A binder for this site has to grip a stretch of β-strands and loops where aromatic and aliphatic side chains lie among charged and polar ones. It must cover the greasy groups without leaving the polar ones short of partners. The target is the single-stranded DNA-binding protein of Gammaproteobacteria.

Target sequence: MSTHFMGEGNIGSDPEVKMFSPNGNQPPRGVMRLNVRFDNPVPTDTGNVDKGGFWANVEIWHRDVEQWARLYQKGMRVMVSGRMVLDEWQDNEGNSRSQFKVQAVRIGILPFRVTQVVLEPAQGQQTPRQSTSQQGAYSKSAGPEGEWDNPVNTGSDGLG

The starting design is a helical minibinder of 63 residues: SEEELERMRREVEAAFDEAIRKAPSGEEAERLRKFRSSFRGMAEMLSREILEALLSHLRERAR

The two are predicted to dock like this:
Amino acid sequence: MSTHFMGEGNIGSDPEVKMFSPNGNQPPRGVMRLNVRFDNPVPTDTGNVDKGGFWANVEIWHRDVEQWARLYQKGMRVMVSGRMVLDEWQDNEGNSRSQFKVQAVRIGILPFRVTQVVLEPAQGQQTPRQSTSQQGAYSKSAGPEGEWDNPVNTGSDGLG
Amino acid sequence: SEEELERMRREVEAAFDEAIRKAPSGEEAERLRKFRSSFRGMAEMLSREILEALLSHLRERAR
Repeated sequence: MSTHFMGEGNIGSDPEVKMFSPNGNQPPRGVMRLNVRFDNPVPTDTGNVDKGGFWANVEIWHRDVEQWARLYQKGMRVMVSGRMVLDEWQDNEGNSRSQFKVQAVRIGILPFRVTQVVLEPAQGQQTPRQSTSQQGAYSKSAGPEGEWDNPVNTGSDGLG
Repeated sequence: SEEELERMRREVEAAFDEAIRKAPSGEEAERLRKFRSSFRGMAEMLSREILEALLSHLRERAR
């Protein structure tokens, strides 16, 4: 049983990862699990009102999830697309349990509270070579004051 | 069909309330309340099939 799902929410716990080796001829794959609080903001005249949020476990299968788990962090906001399913099992006492789960296809990090992003170089490359070697500097304006940056206080008079 | 879905949502809500009332411990009642909160947040997007499965599950637990 599944419902197509797309939602936005915040990661509430550190990622968990499990790695699996299928038959020995295939590369290993893993699953990363996030616990996400999805919200439902509804615009109003005075801002957004959360019409009702919910928690769901989000699972995504990928060979690189160990690396990905170092990128996704508690507190990040994410956008998730995938399928909503009702996950059912029996606990240690034999009681039937169920919980909502998202089988994610994509989990996108939204940049709230992100201050820096550093990408590893493209395969086999370190940095692009600079193509300008001589007079690559932009010329200054011919105008005398060329001040499209802070004309600053002249600060010459001490305290007023 | 939307009326049928809304009726099923009300039935699920009632089944949550019954399962919470019959919970064998405070910890189980609280877990069911969190589950109910999750349901309330997504109820309008759930398919008929998921609503039926959830209703069946909750009634089994309240038994």

Nothing here is measured in a lab: both the structures and the calls on each effect come from computation.

At the outset, the binder's helix 2 lays F35, S38, F39 and M42 against target F100, as do L46 in the following loop and L54 in helix 3. Binder H57 lies along target S96, R97 and S98, and binder E28 forms a salt bridge with that arginine. Each trial modifies the best design so far.

Trial 1, F39M+G41Y+H57T, is predicted to hurt binding. The variant has no reliable placement on the target, so only the old contacts can guide us. Position 39 gives up a ring against target F100, and threonine may be too short to replace the histidine's hydrogen bond to target S98. Tyrosine also adds bulk where glycine only grazed target G52 to F54.

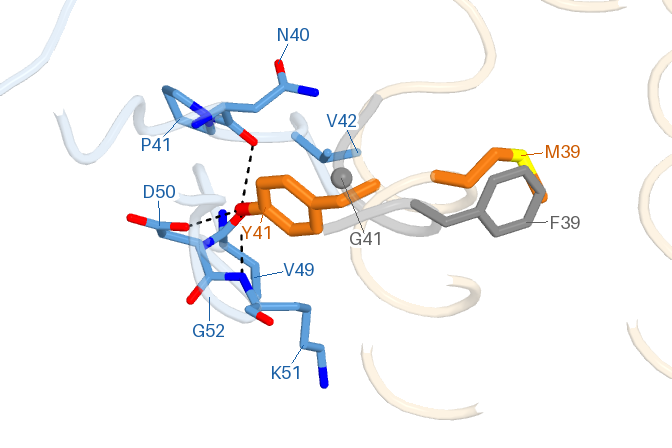
Binder G41Y and F39M near target N40, P41, V42 and G52, with old side chains gray, new ones orange and target residues blue. In every panel, a dashed line is a polar contact in that particular model; some don't hold up in repeat predictions, and the text doesn't count them.

In trial 2, F35S+S38L+M42I leaves the binder with weaker predicted binding. No dependable pose emerges. Serine cannot reproduce the ring's contact with target S98, Q99 and F100, and leucine lacks the hydroxyl that could bond to the target's W55 backbone. Isoleucine puts a branch where flexible methionine met target F54, M84 and F100. Any of these could contribute.

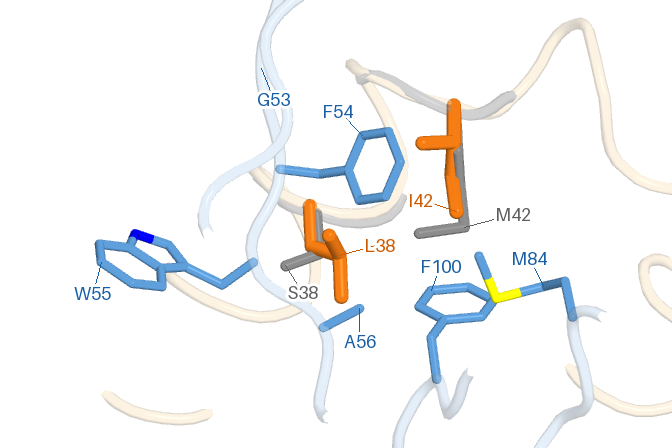
M42I and S38L overlaid on the earlier pose, beside target F54, W55, M84 and F100.

Following R31Q+S47A+E60D in trial 3, the binder is expected to bind more weakly. Its position becomes uncertain, which the contacts do not explain: removing R31 should ease repulsion from target R97, and the other two residues made only glancing contact.

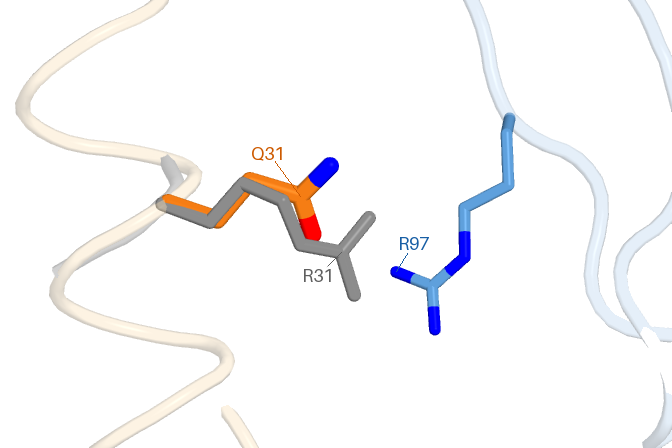
R31Q overlaid on the earlier pose, beside target R97.

In trial 4, the complex with the S38N+F39Y+H57W variant is predicted to be far tighter. N38 preserves the hydrogen bond to the target's W55 backbone and now rests against target F54 and W55, while Y39 keeps a ring on target F100. W57 covers the same strand as the histidine, extends to target E88, and hydrogen-bonds to target S96 instead of S98. Broader coverage with polar pairing intact is a plausible reason, though the credit cannot be divided. All three substitutions carry forward.

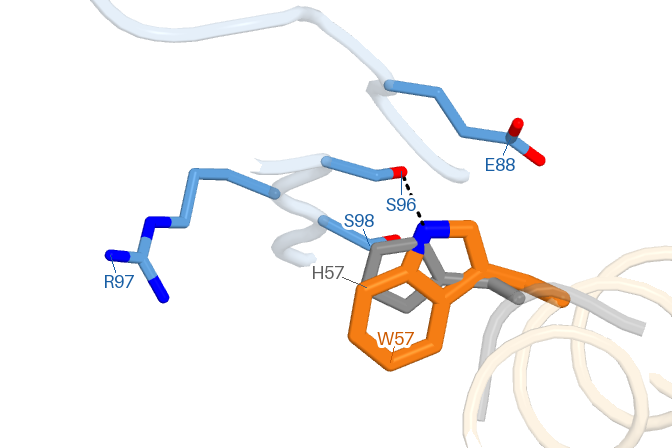
H57W against target E88, S96, R97 and S98.

Computationally, the binder carrying Y39F+M42S+A53S in trial 5 compares unfavorably with the best design so far. Without its hydroxyl, residue 39 only brushes target F100. S42 keeps target F54 but loses M84 and F100, while position 53 stays marginal. Binder N38 picks up contact with F100, but binder S47 loses a backbone hydrogen bond to target T3. A looser fit around F100 may be the cost.

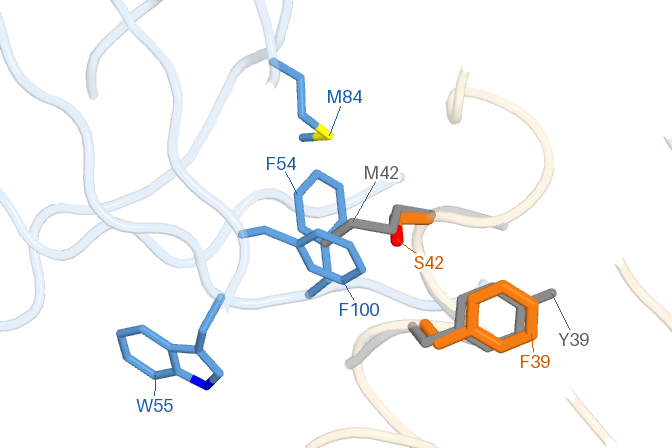
M42S and Y39F near target F54, W55, M84 and F100.

As for R40K+E49M+L54Q in trial 6, predicted binding is much looser. There is no trustworthy pose to inspect. Binder R40 had no steady partner, and binder E49 lay against target M1. My suspicion falls on binder L54, at the edge of target L86 and F100, where a polar amide may suit neither the interface nor the binder's own core.

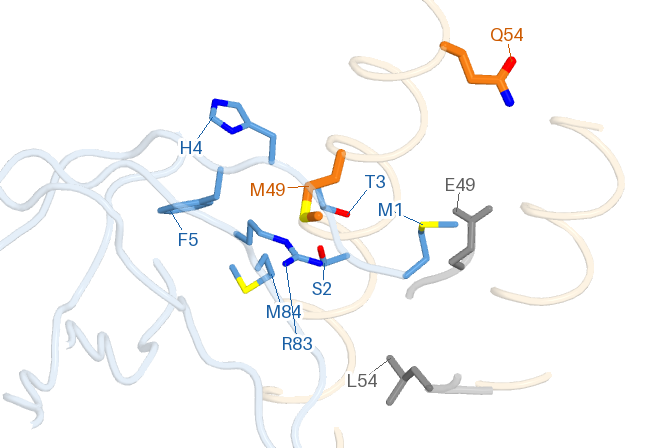
E49M and L54Q overlaid on the earlier pose, near target M1 to F5, R83 and M84.

Trial 7, M42A+E44S, appears to help binding in the prediction. A42 gives up target M84 but still touches target F54 and F100, and S44 hydrogen-bonds to target N40, where glutamate had no steady partner. Elsewhere, binder N38 gains a hydrogen bond to target Q99, and binder I50 and A53 settle on target V85 and L86, although contacts with target M1 and T3 go. The smaller side chains may let the helices seat more closely. Since alanine serves here, lost bulk at 42 seems insufficient to explain trial 5. Both substitutions join the best design so far.

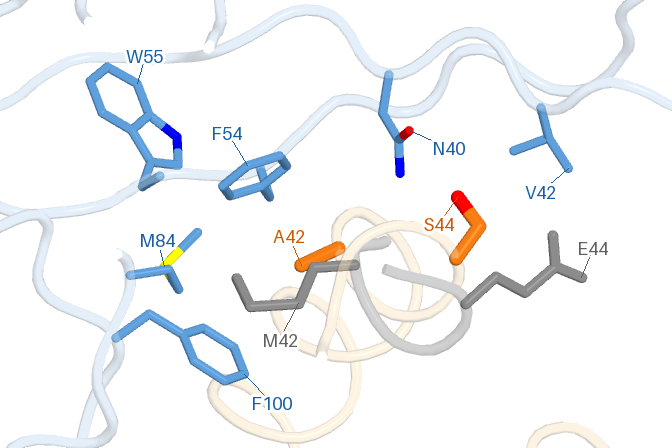
M42A and E44S near target N40, F54, M84 and F100.

In trial 8, N38Y+W57Y probably leaves the binder much less tightly bound, by the computation. It docks in a different way: Y38 merely skims target R33, E59, W61 and K101, and Y57 lands on target F20. Tyrosine may be too large for the place where asparagine linked target W55 and Q99, but the tryptophan is lost at the same time.

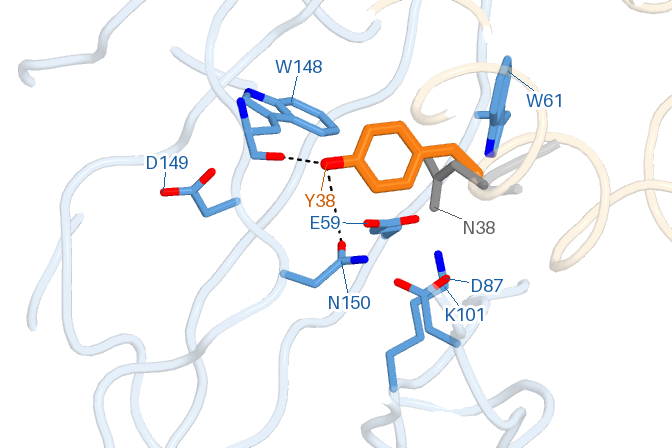
N38Y near target E59, W61, D87 and K101, with the old binder overlaid on the new pose.

Following F35Q+L46K+W57Y in trial 9, modelled binding is far weaker. The binder finds no convincing position. Two nonpolar neighbors of target F100 become polar or charged, which should make them costly to bury, and a smaller ring replaces the indole that spanned target E88 and S96 to S98.

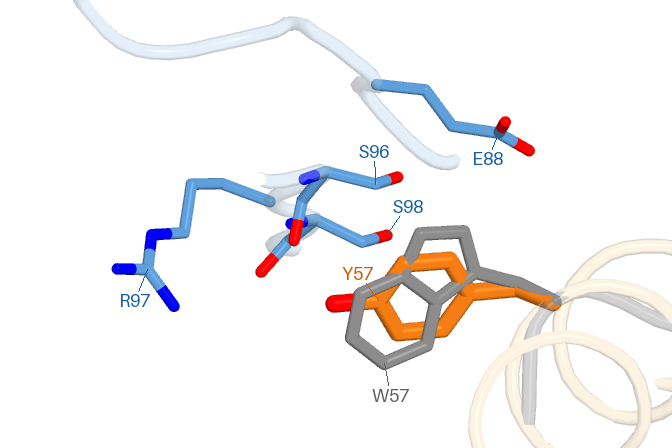
W57Y overlaid on the earlier pose, beside target E88, S96, R97 and S98.

The complex with the F35M+I50S variant, trial 10, is predicted to be much less stable. Phenylalanine covered target S98 to F100, whereas M35 just reaches S98. S50 loses the isoleucine's hold on target M84 and V85, only grazing target T3 and M84. The N38 bond to target Q99 and the A53 contact with target L86 disappear too, suggesting that both helices loosen.

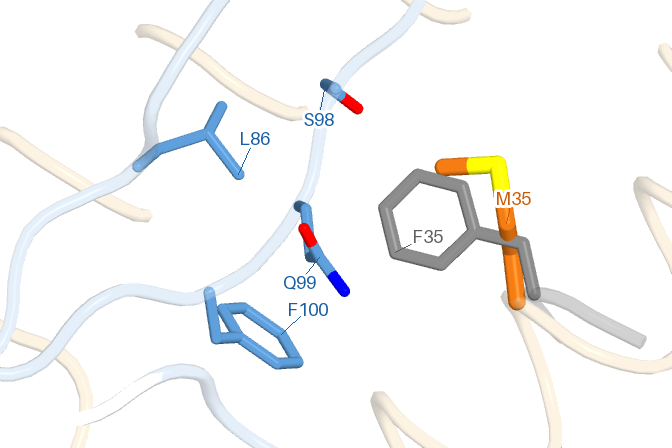
F35M beside target L86, S98, Q99 and F100.

Computationally, the binder carrying E28L+N38G in trial 11 binds far less favorably. It adopts another pose, with L28 lacking a steady partner and the G38 backbone hydrogen-bonding to target Q103. The salt bridge to target R97 and the links to target W55 and Q99 are gone, so these polar contacts may help fix the binder's orientation. Glycine may also weaken the helix.

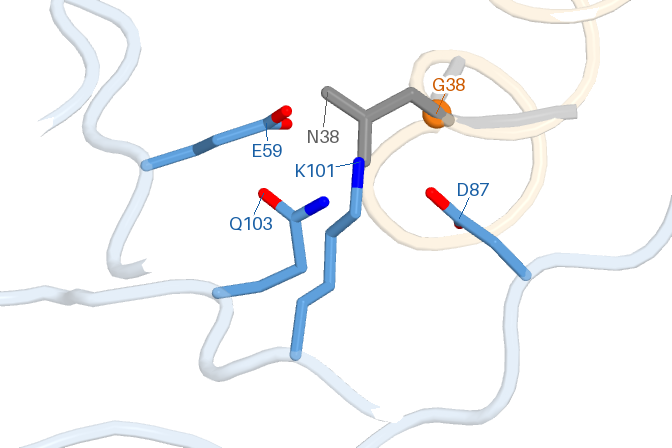
N38G near target E59, D87, K101 and Q103, with the old binder overlaid on the new pose.

With F35M+A43D+W57F in trial 12, the binder is expected to bind much more loosely. F57 touches the same target residues as tryptophan but cannot hydrogen-bond to target S96, and position 43 has no steady partner before or after. M35 reaches only target S98, while binder N38 loses target Q99 and binder Y39 loses target F100. The echo of trial 10 suggests that methionine poorly replaces the flat ring at 35.

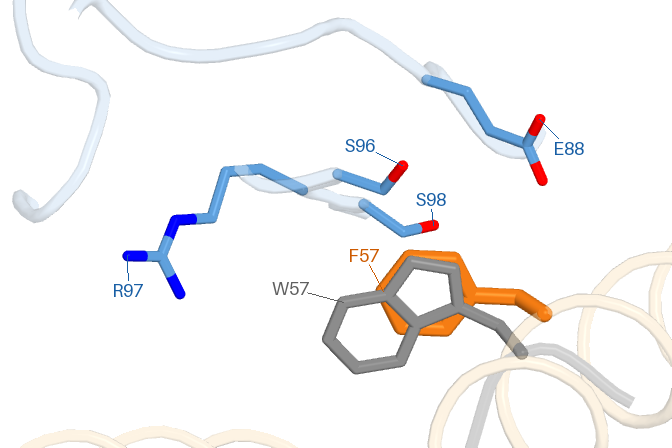
W57F against target E88, S96, R97 and S98.

Trial 13, E28K+Y39H, is predicted to hurt binding badly. K28 trades the salt bridge with target R97 for a hydrogen bond to target N95. H39 still touches target F100, and binder R31 gains a salt bridge with target D91. The new pairings apparently do not make up for another positive charge near R97, a smaller and more polar ring on F100, or both.

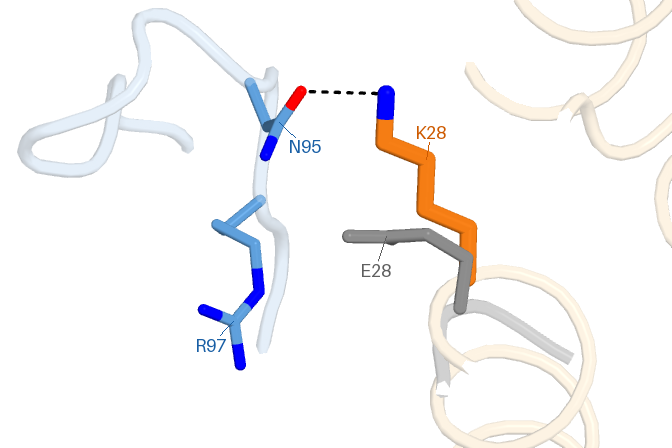
E28K near target N95 and R97.

In trial 14, R31N+L54Y leaves the binder with much poorer predicted affinity. Its placement is unresolved. Despite their like charges, binder R31 lay against target R97, a contact asparagine may be too short to keep. Tyrosine may also crowd the spot where binder L54 met target L86.

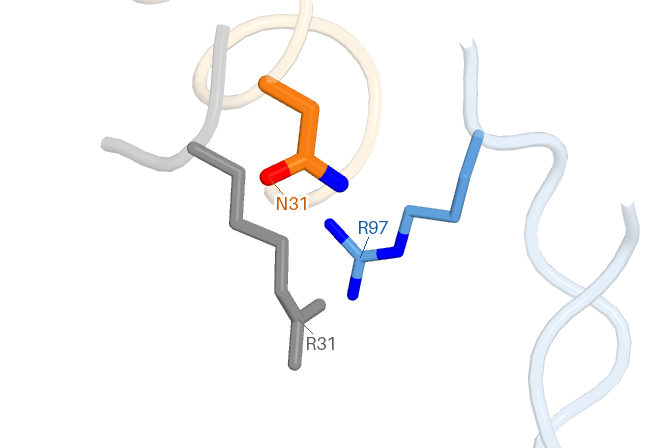
R31N beside target R97.

Following R31W+A42S+S44G in trial 15, the binder is expected to hold far more weakly. Its pose is too uncertain to read. Glycine removes the hydroxyl that bonded to target N40, serine brings polarity up to target F54 and F100, and tryptophan puts a rigid ring where flexible arginine flanked target R97.

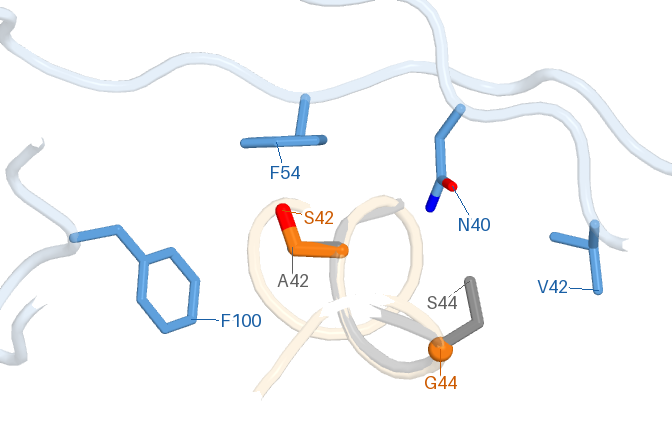
A42S and S44G overlaid on the earlier pose, near target N40, V42, F54 and F100.

In trial 16, the complex with the G41A+S44D variant is computed to be far weaker. No credible arrangement is found. Both original residues hydrogen-bonded to target N40, G41 through its backbone. So close an approach may leave no room for a methyl group, or may poorly accommodate a charged carboxylate.

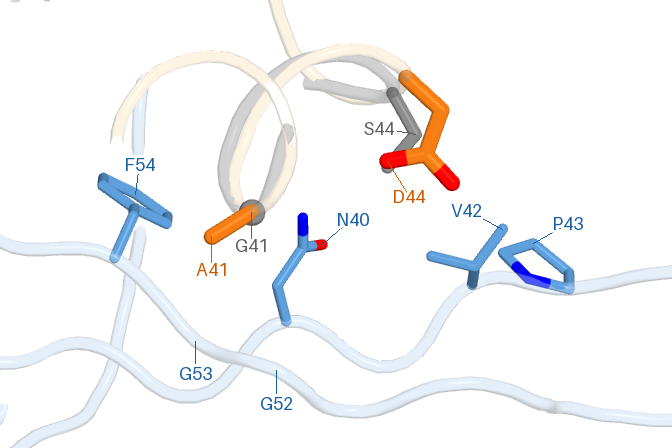
G41A and S44D overlaid on the earlier pose, near target N40, V42, G53 and F54.

Computationally, the binder carrying F35I+A42T+I50G in trial 17 fares much worse than the best design so far. It has no settled docking position. Branched side chains replace the ring and the methyl that met target F100, and glycine removes the side chain covering target M84 and V85. Poorer fit and weaker helices are both plausible.

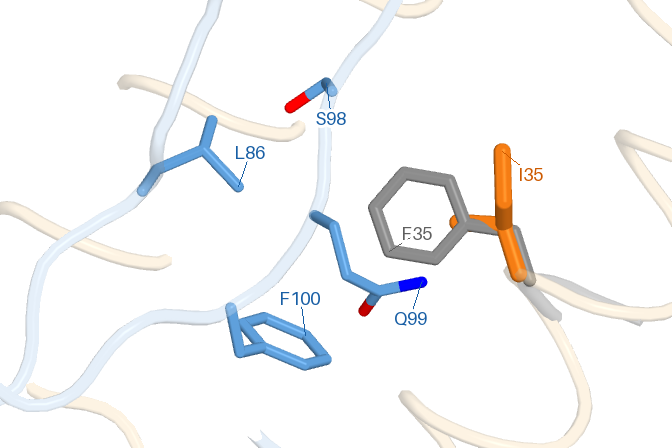
F35I overlaid on the earlier pose, beside target L86, S98, Q99 and F100.

For F35Y+L54I in trial 18, the prediction is much looser binding. Y35 touches and hydrogen-bonds to target S98 but leaves Q99 and F100, while I54 keeps target L86 and adds F100. The binder shifts, parting N38 from target Q99 and I50 from target V85. The added hydroxyl or the altered branching may push it out of register.

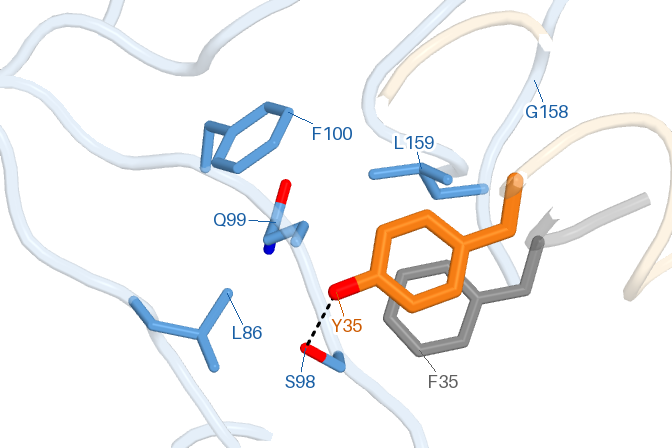
F35Y near target L86, S98, Q99 and F100.

Trial 19, E28V+I50L+L54Q, is predicted to harm binding greatly. The binder cannot be placed with any assurance. Valine cannot pair with target R97, leucine reshapes the side chain facing target M84 and V85, and glutamine puts a polar group beside target L86. L54Q also features in trial 6, though never alone.

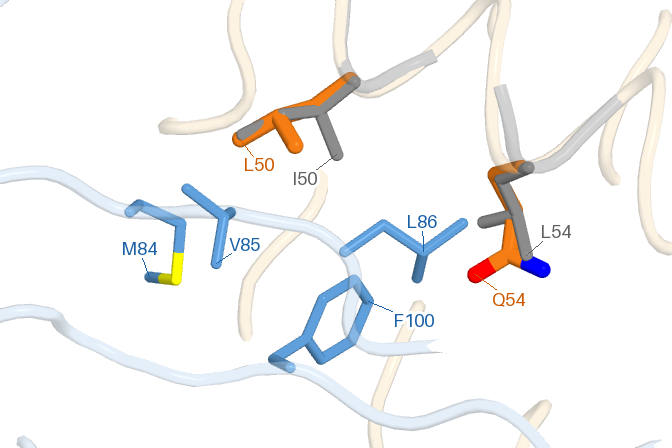
I50L and L54Q overlaid on the earlier pose, near target M84, V85, L86 and F100.

The best design overall is that of trial 7, carrying S38N+F39Y+M42A+E44S+H57W. Its modelled interface is confident, and its predicted binding is far better than the starting design's.

Final sequence: SEEELERMRREVEAAFDEAIRKAPSGEEAERLRKFRSNYRGAASMLSREILEALLSWLRERAR

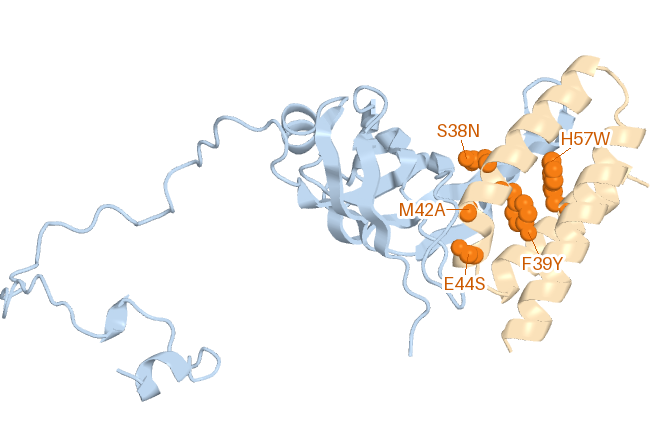
The whole final complex, with the target pale blue, the binder pale orange and side chains that differ from the start as orange spheres.

Because substitutions always come in groups, preferences at single positions remain inferences. The predictions favor a close, largely nonpolar cover for target F100, made from binder F35, Y39, A42 and L46. Next to it, they favor aliphatic side chains on target M84 to L86, supplied by binder I50, A53 and L54, and the broad indole of W57 across target E88 and S96 to S98.

Around that core, they favor well-placed polar partners: asparagine at 38 for the target's W55 backbone and Q99, glutamate at 28 for target R97, and compact G41 and S44 for target N40. Arginine at 31 appears worth keeping despite its like-charged neighbor.

They disfavor variants that replace F35, even with tyrosine, shrink the ring at 57, remove the acid at 28, enlarge residue 41, or put polar side chains at 42, 46, 50 or 54. A new hydrogen bond or salt bridge seems a poor trade when it comes with the loss of these contacts.